The target is arsenate reductase: MSTDNHWATDACTLPSEQQPLREAEFAELFAASLRSVERVAPTRLRLLLDASARAETVRLTEAESSCCSFFTFTIGEAAPGRIGVDIAVPRAQVPVLDGLARQASALVRP

The starting minibinder is: SPKRLEIIITAEELRHSPREIFELAAKLAGRELDYEDMSNVSNGYINGLALAKDARADSKPRIVLTQDEKGIVSIEIELLN

Folding the sequences together gives this model.
Amino acid sequence: MSTDNHWATDACTLPSEQQPLREAEFAELFAASLRSVERVAPTRLRLLLDASARAETVRLTEAESSCCSFFTFTIGEAAPGRIGVDIAVPRAQVPVLDGLARQASALVRP
Amino acid sequence: SPKRLEIIITAEELRHSPREIFELAAKLAGRELDYEDMSNVSNGYINGLALAKDARADSKPRIVLTQDEKGIVSIEIELLN
Repeated sequence: MSTDNHWATDACTLPSEQQPLREAEFAELFAASLRSVERVAPTRLRLLLDASARAETVRLTEAESSCCSFFTFTIGEAAPGRIGVDIAVPRAQVPVLDGLARQASALVRP
Repeated sequence: SPKRLEIIITAEELRHSPREIFELAAKLAGRELDYEDMSNVSNGYINGLALAKDARADSKPRIVLTQDEKGIVSIEIELLN
């Protein structure tokens, strides 16, 4: 029943009381638009989302980079109707990426 | 004294409304949510999204918001068969 879904850590440079909301917003984005999750390396995660999610994806990733500067998000066109999001972290933050990948995998649309 | 709010929504509404869920929780509490409340609501919402992901099309999620005797707010999402 209860699963701890929090992946953000004290490692973020600007802790935010809105962090729980942002985690929920990423979850909503994934449940609505996430089509595939690929862990390309321990430090790299690649997501494919519906192109309709572009604006929200940009907003959320920019907010997260502002708070947690160790994330590198790269967003681009992946295919007609799809966008790709590449997520990279330093080796020290692999546990954070693990949590994010776990959340994404739980919510990816079949 | 404890407070409880039950709302039946569509799975689509659940997927589109994280801010709305936090607003309902704040309304139930009669105050702005603190970090613990925000964390509890976020966790329950995310668990509910995961539950609804594999649900049958005719399932109807029920949102249950509570405030316990200590004033702590939480959410549970159930699927009604």

Every structure here is computed, and every verdict on binding comes from a prediction rather than a measurement.

## Candidate 1: Ile75 to Met

Binder Ile75, on strand 3, makes no lasting contact with the target. Might the Met variant be expected to bind more poorly?

Result: No; it should bind better, and it becomes the parent, the design on which further substitutions are made. Met75 makes no lasting contact either. Binder Lys53 trades packing against target Ala106 for a hydrogen bond to its backbone, but the contacts do not explain the gain.

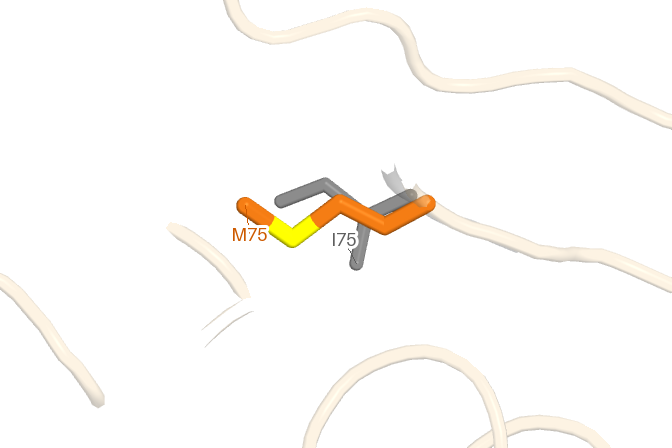
Ile75 to Met, with the old side chain gray and the new one orange; target residues, blue in close-ups, are too distant to appear. Here and below, any dashes link polar atoms that lie close in one sampled model; a bond that most other predictions lack is treated as absent in the text.

## Candidate 2: Asn43 to Gln

Binder Asn43, on helix 2, hydrogen-bonds to target loop residues Thr3 and Asn5. True or false: Gln here would cost some predicted binding.

Result: True, and the parent stays. Gln43 only grazes the loop, and binder Ile46 and Asn47 lose contact with target Asn5. The longer side chain may place its amide poorly.

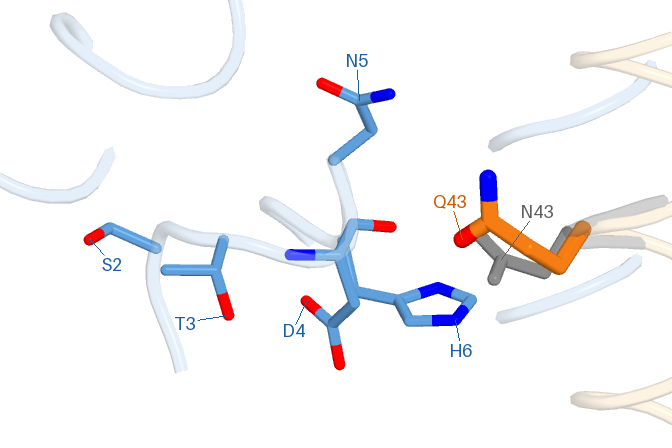
Asn43 to Gln, beside target Ser2 through His6.

## Candidate 3: Tyr35 to Asn

Binder Tyr35, on helix 2, rests against target Ser16 and Pro20. For binding, is Asn an upgrade or a downgrade?

Result: A predicted downgrade, so Tyr stays. Asn35 hydrogen-bonds to the backbone of target Ser16 and touches Glu17, but leaves Pro20. In this parent, those contacts may not repay the loss of the ring.

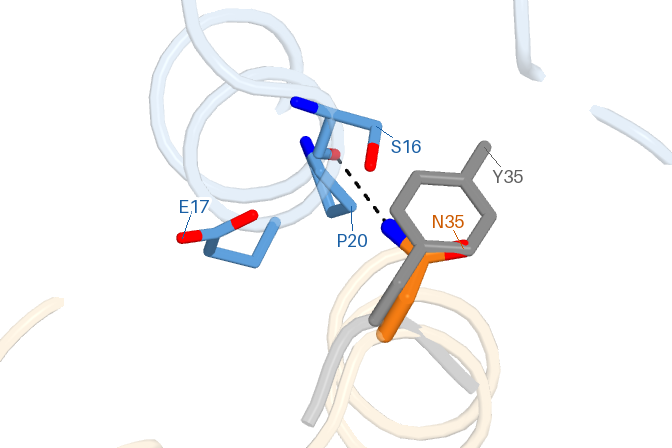
Tyr35 to Asn, with target Ser16, Glu17 and Pro20.

## Candidate 4: Ala50 to Ile

Binder Ala50, on helix 2, only just reaches target Leu107. Is Ile an upgrade?

Result: Yes, a predicted upgrade, and it is carried forward. Ile50 sits against target Ala106 and Leu107. The larger hydrophobic side chain probably covers nonpolar surface that a methyl group leaves exposed.

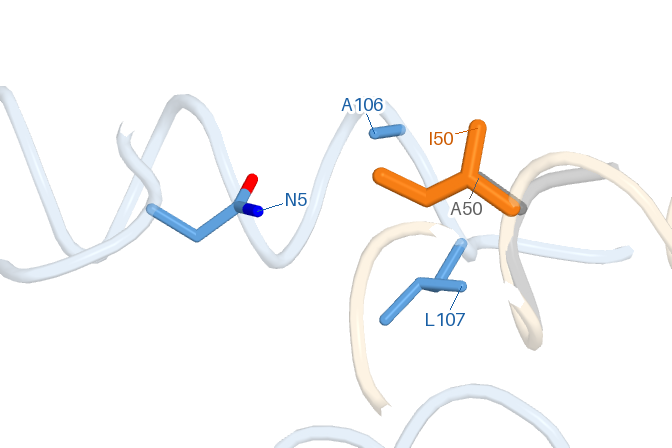
Ala50 to Ile, with target Asn5, Ala106 and Leu107.

## Candidate 5: Ser42 to Tyr

Binder Ser42, on helix 2, touches target Pro20 and hydrogen-bonds to its backbone. Might Tyr be expected to weaken binding?

Result: No; binding should be similar, and Ser stays. Tyr42 hydrogen-bonds to target Gln103 and the Asn5 backbone, and lies against His6, Pro20, Glu23 and Ala24. Losing the original hydrogen bond may offset this wider reach.

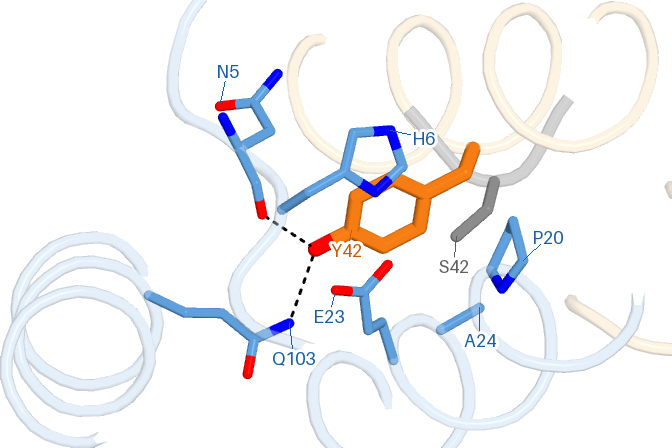
Ser42 to Tyr, with target Asn5, His6, Pro20, Glu23, Ala24 and Gln103.

## Candidate 6: Leu49 to Lys

Binder Leu49, on helix 2, lies against target helix residues Ala27, Glu28 and Ala31. True or false: Lys would sacrifice some binding.

Result: True, predicted binding falls, so Leu stays. Lys49 forms a salt bridge with target Glu28 and still touches Ala31, but loses Ala27. The charge pair seems a poor trade for hydrophobic cover over both alanines.

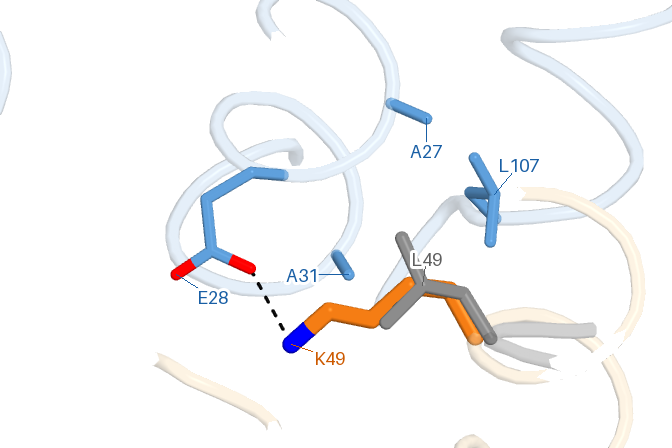
Leu49 to Lys, with target Ala27, Glu28, Ala31 and Leu107.

## Candidate 7: Ile46 to His

Binder Ile46, on helix 2, nestles among target Asn5, Glu23, Ala24 and Ala27. Is His an upgrade or a downgrade?

Result: A computed downgrade, and the parent stands. His46 hydrogen-bonds to target Asn5 and meets Gln103 and Leu107, but leaves Glu23, Ala24 and Ala27. A flat, polar ring probably suits the alanines less well than a branched hydrocarbon does.

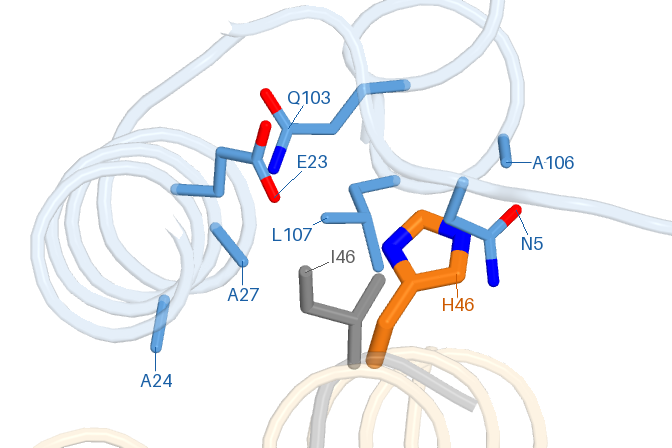
Ile46 to His, with target residues including Asn5, Ala24, Ala27, Gln103 and Leu107.

## Candidate 8: Pro18 to Val

Binder Pro18, on helix 1, touches only target Glu28 in the parent. Is Val an improvement?

Result: Yes, a predicted improvement, and Val18 joins Met75 and Ile50 in the parent. It contacts target Ala24, Glu25 and Glu28, and the backbones of binder Ser17 and Val18 both hydrogen-bond to Glu28. Proline lacks a backbone NH, so replacing it plausibly gives that carboxylate a donor while also improving the fit.

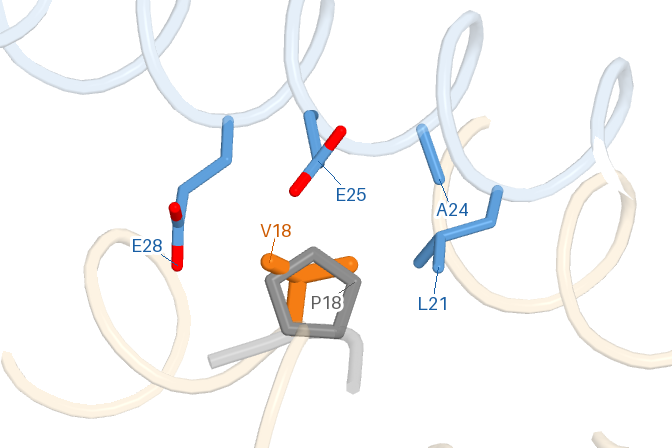
Pro18 to Val, with target Leu21, Ala24, Glu25 and Glu28.

## Candidate 9: Tyr35 to Asn

In the current parent, binder Tyr35 touches target Ser16, Glu17 and Pro20. Might the Asn variant be expected to bind more poorly in this setting?

Result: No; similar binding is expected, and Tyr stays. Asn35 merely brushes target Glu17 and Pro20. This substitution lowers predicted binding in candidate 3, so perhaps binder Ile50 and Val18 now make the ring less necessary.

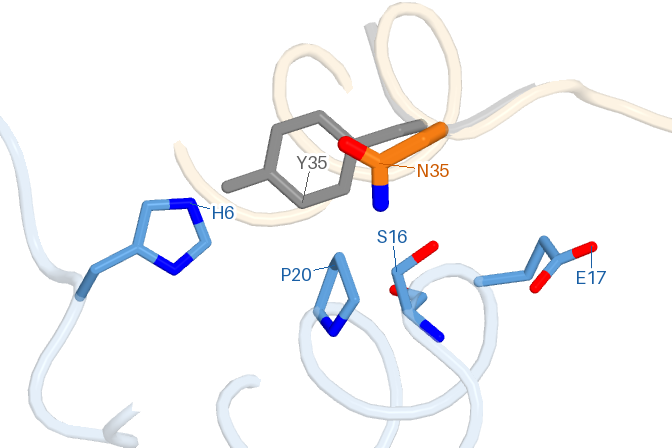
Tyr35 to Asn, with target His6, Ser16, Glu17 and Pro20.

## Candidate 10: Asn47 to Thr

Binder Asn47, on helix 2, hydrogen-bonds to target Asn5. True or false: Thr would cost some binding.

Result: False; predicted binding is retained, and the parent is unchanged. Thr47 hardly reaches target Asn5, suggesting that the hydrogen bond is worth little, perhaps because water can replace it.

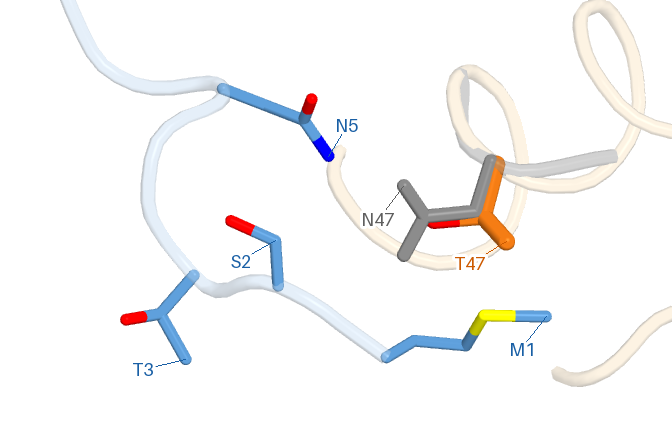
Asn47 to Thr, with target Met1, Ser2, Thr3 and Asn5.

## Candidate 11: Asn47 to Asp

Asp keeps the shape of binder Asn47, the partner of target Asn5, but adds a negative charge. Is it an upgrade or a downgrade?

Result: Neither; it is a predicted sideways move and is not kept. Asp47 retains the bond to target Asn5 and adds one to the Thr3 backbone. The cost of stripping water from a charge may cancel any benefit.

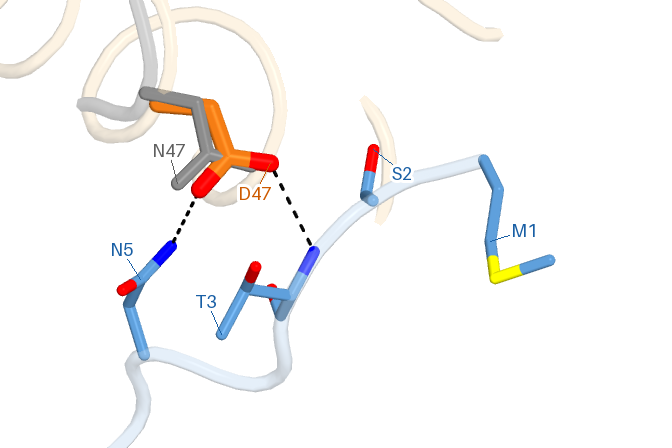
Asn47 to Asp, with target Met1, Ser2, Thr3 and Asn5.

## Candidate 12: Asn43 to His

Binder Asn43 now hydrogen-bonds to the backbone and side chain of target Asn5. Is His an upgrade?

Result: No, more of a sidegrade in the prediction, so Asn stays. His43 only skims target His6, and binder Ile46 and Asn47 lose contact with target Asn5. Gln43 suffers similar losses in an earlier parent, so these contacts alone do not explain the different outcomes.

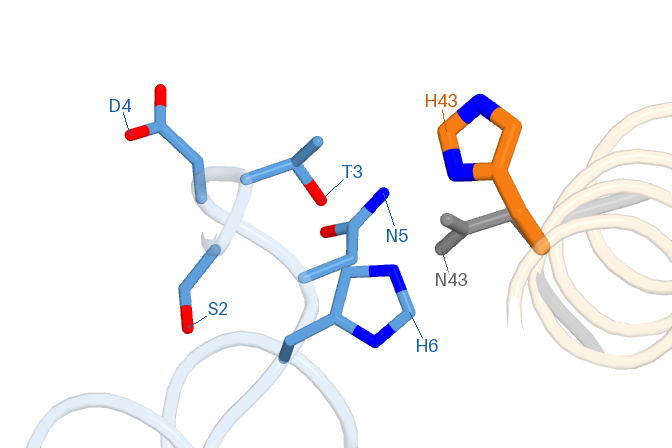
Asn43 to His, beside target Ser2 through His6.

## Candidate 13: Asn47 to Leu

Leu removes the amide through which binder Asn47 bonds to target Asn5. Might poorer binding be expected?

Result: No; binding should be about the same, and the parent stands. Leu47 has no lasting target contact, and binder Asn43 also loses its bonds to target Asn5. This polar network appears dispensable in this parent.

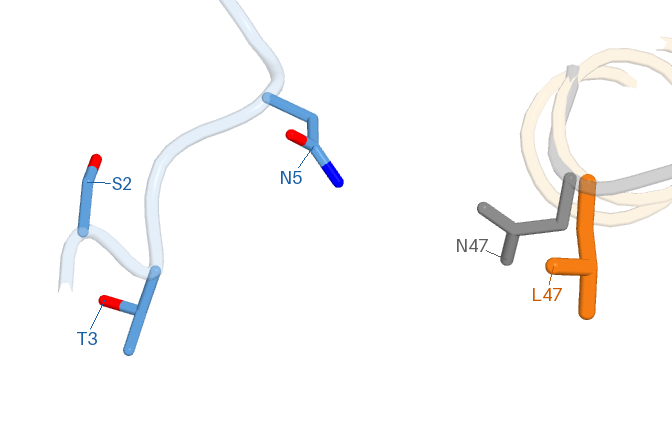
Asn47 to Leu, with target Ser2, Thr3 and Asn5.

## Candidate 14: Leu49 to Pro

Binder Leu49 now covers target Ala27 and Ala31. True or false: Pro would give up some binding.

Result: True, and the predicted loss is large, so Leu stays. Pro49 keeps no regular contact with the target, and binder Arg15 loses target Ala31 and Arg109. Besides removing hydrophobic contact, proline probably distorts helix 2.

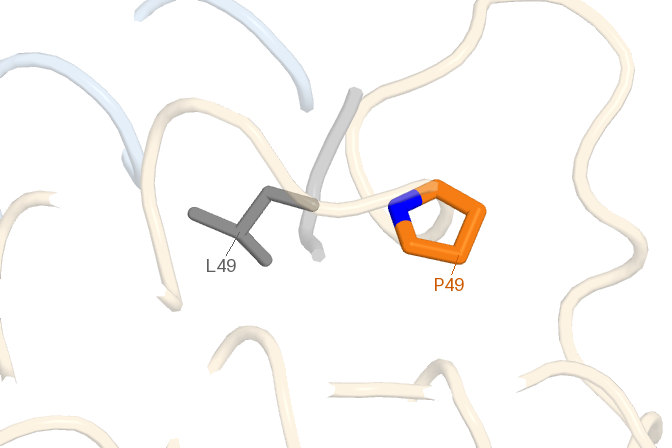
Leu49 to Pro, with the parent overlaid on the new pose and no target residue near enough to draw.

## Candidate 15: Leu49 to Asn

Asn puts a polar side chain of roughly similar size where binder Leu49 meets target Ala27 and Ala31. Is that an upgrade or a downgrade?

Result: A large predicted downgrade, and it is not kept. The variant cannot be placed reliably on the target, so its contacts are unknown. Together with Lys and Pro, it suggests that this position needs a hydrophobic residue comfortable in a helix.

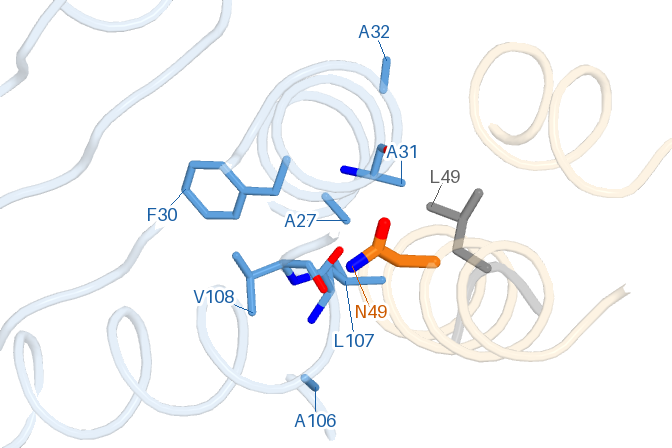
Leu49 to Asn, overlaid on the parent's pose, with target residues including Ala27, Phe30, Ala31 and Leu107.

## Candidate 16: Val18 to Arg

Binder Val18 touches target Ala24, Glu25 and Glu28, and its backbone hydrogen-bonds to Glu28. Is Arg an upgrade?

Result: No, a predicted sidegrade, so Val stays. Arg18 preserves those contacts and adds a salt bridge to target Glu28, but sits near target Arg59. Attraction and repulsion may roughly cancel.

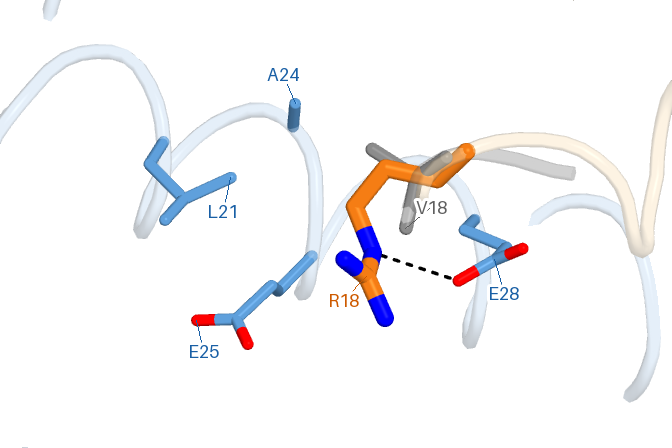
Val18 to Arg, with target Leu21, Ala24, Glu25 and Glu28.

## What the target wants

The best design is candidate 8, which combines Ile75 to Met, Ala50 to Ile and Pro18 to Val. Its interface is modelled with confidence, and it is predicted to bind far better than the starting design.

Its sequence is: SPKRLEIIITAEELRHSVREIFELAAKLAGRELDYEDMSNVSNGYINGLILAKDARADSKPRIVLTQDEKGIVSMEIELLN

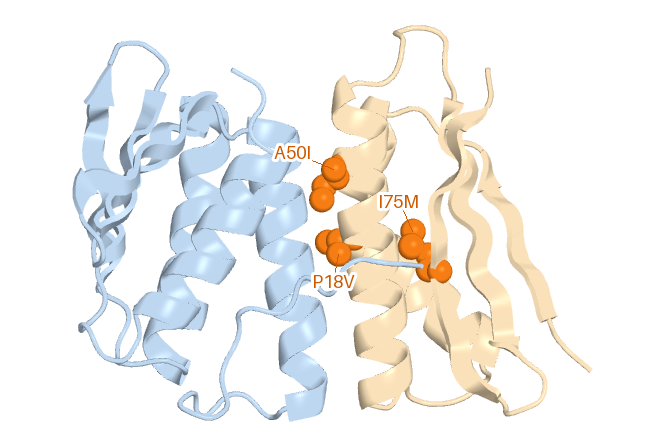
The final complex, with the target pale blue, the binder pale orange and the substituted Val18, Ile50 and Met75 side chains as orange spheres.

The predictions favor aliphatic side chains on binder helix 2: Ile46 against target Ala24 and Ala27, Leu49 against Ala27 and Ala31, and Ile50 against Ala106 and Leu107. They disfavor His at 46 and Lys at 49, despite the new polar bonds, and especially Pro or Asn at 49.

At binder position 18, they favor a residue that lies against the target helix and offers a backbone NH to target Glu28, as Val and Arg do and Pro cannot. Met75 is also favored, for no evident reason.

Around the target's N-terminal loop and Pro20, the predictions are more tolerant. Binder position 47 accepts Thr, Asp or Leu, and position 42 accepts Tyr, all without gain. Binder Tyr35 and Asn43 are the safer choices, since each has a replacement that lowers predicted binding in an earlier parent. Overall, the predictions favor covering the target's nonpolar helical surface over adding side-chain hydrogen bonds or salt bridges.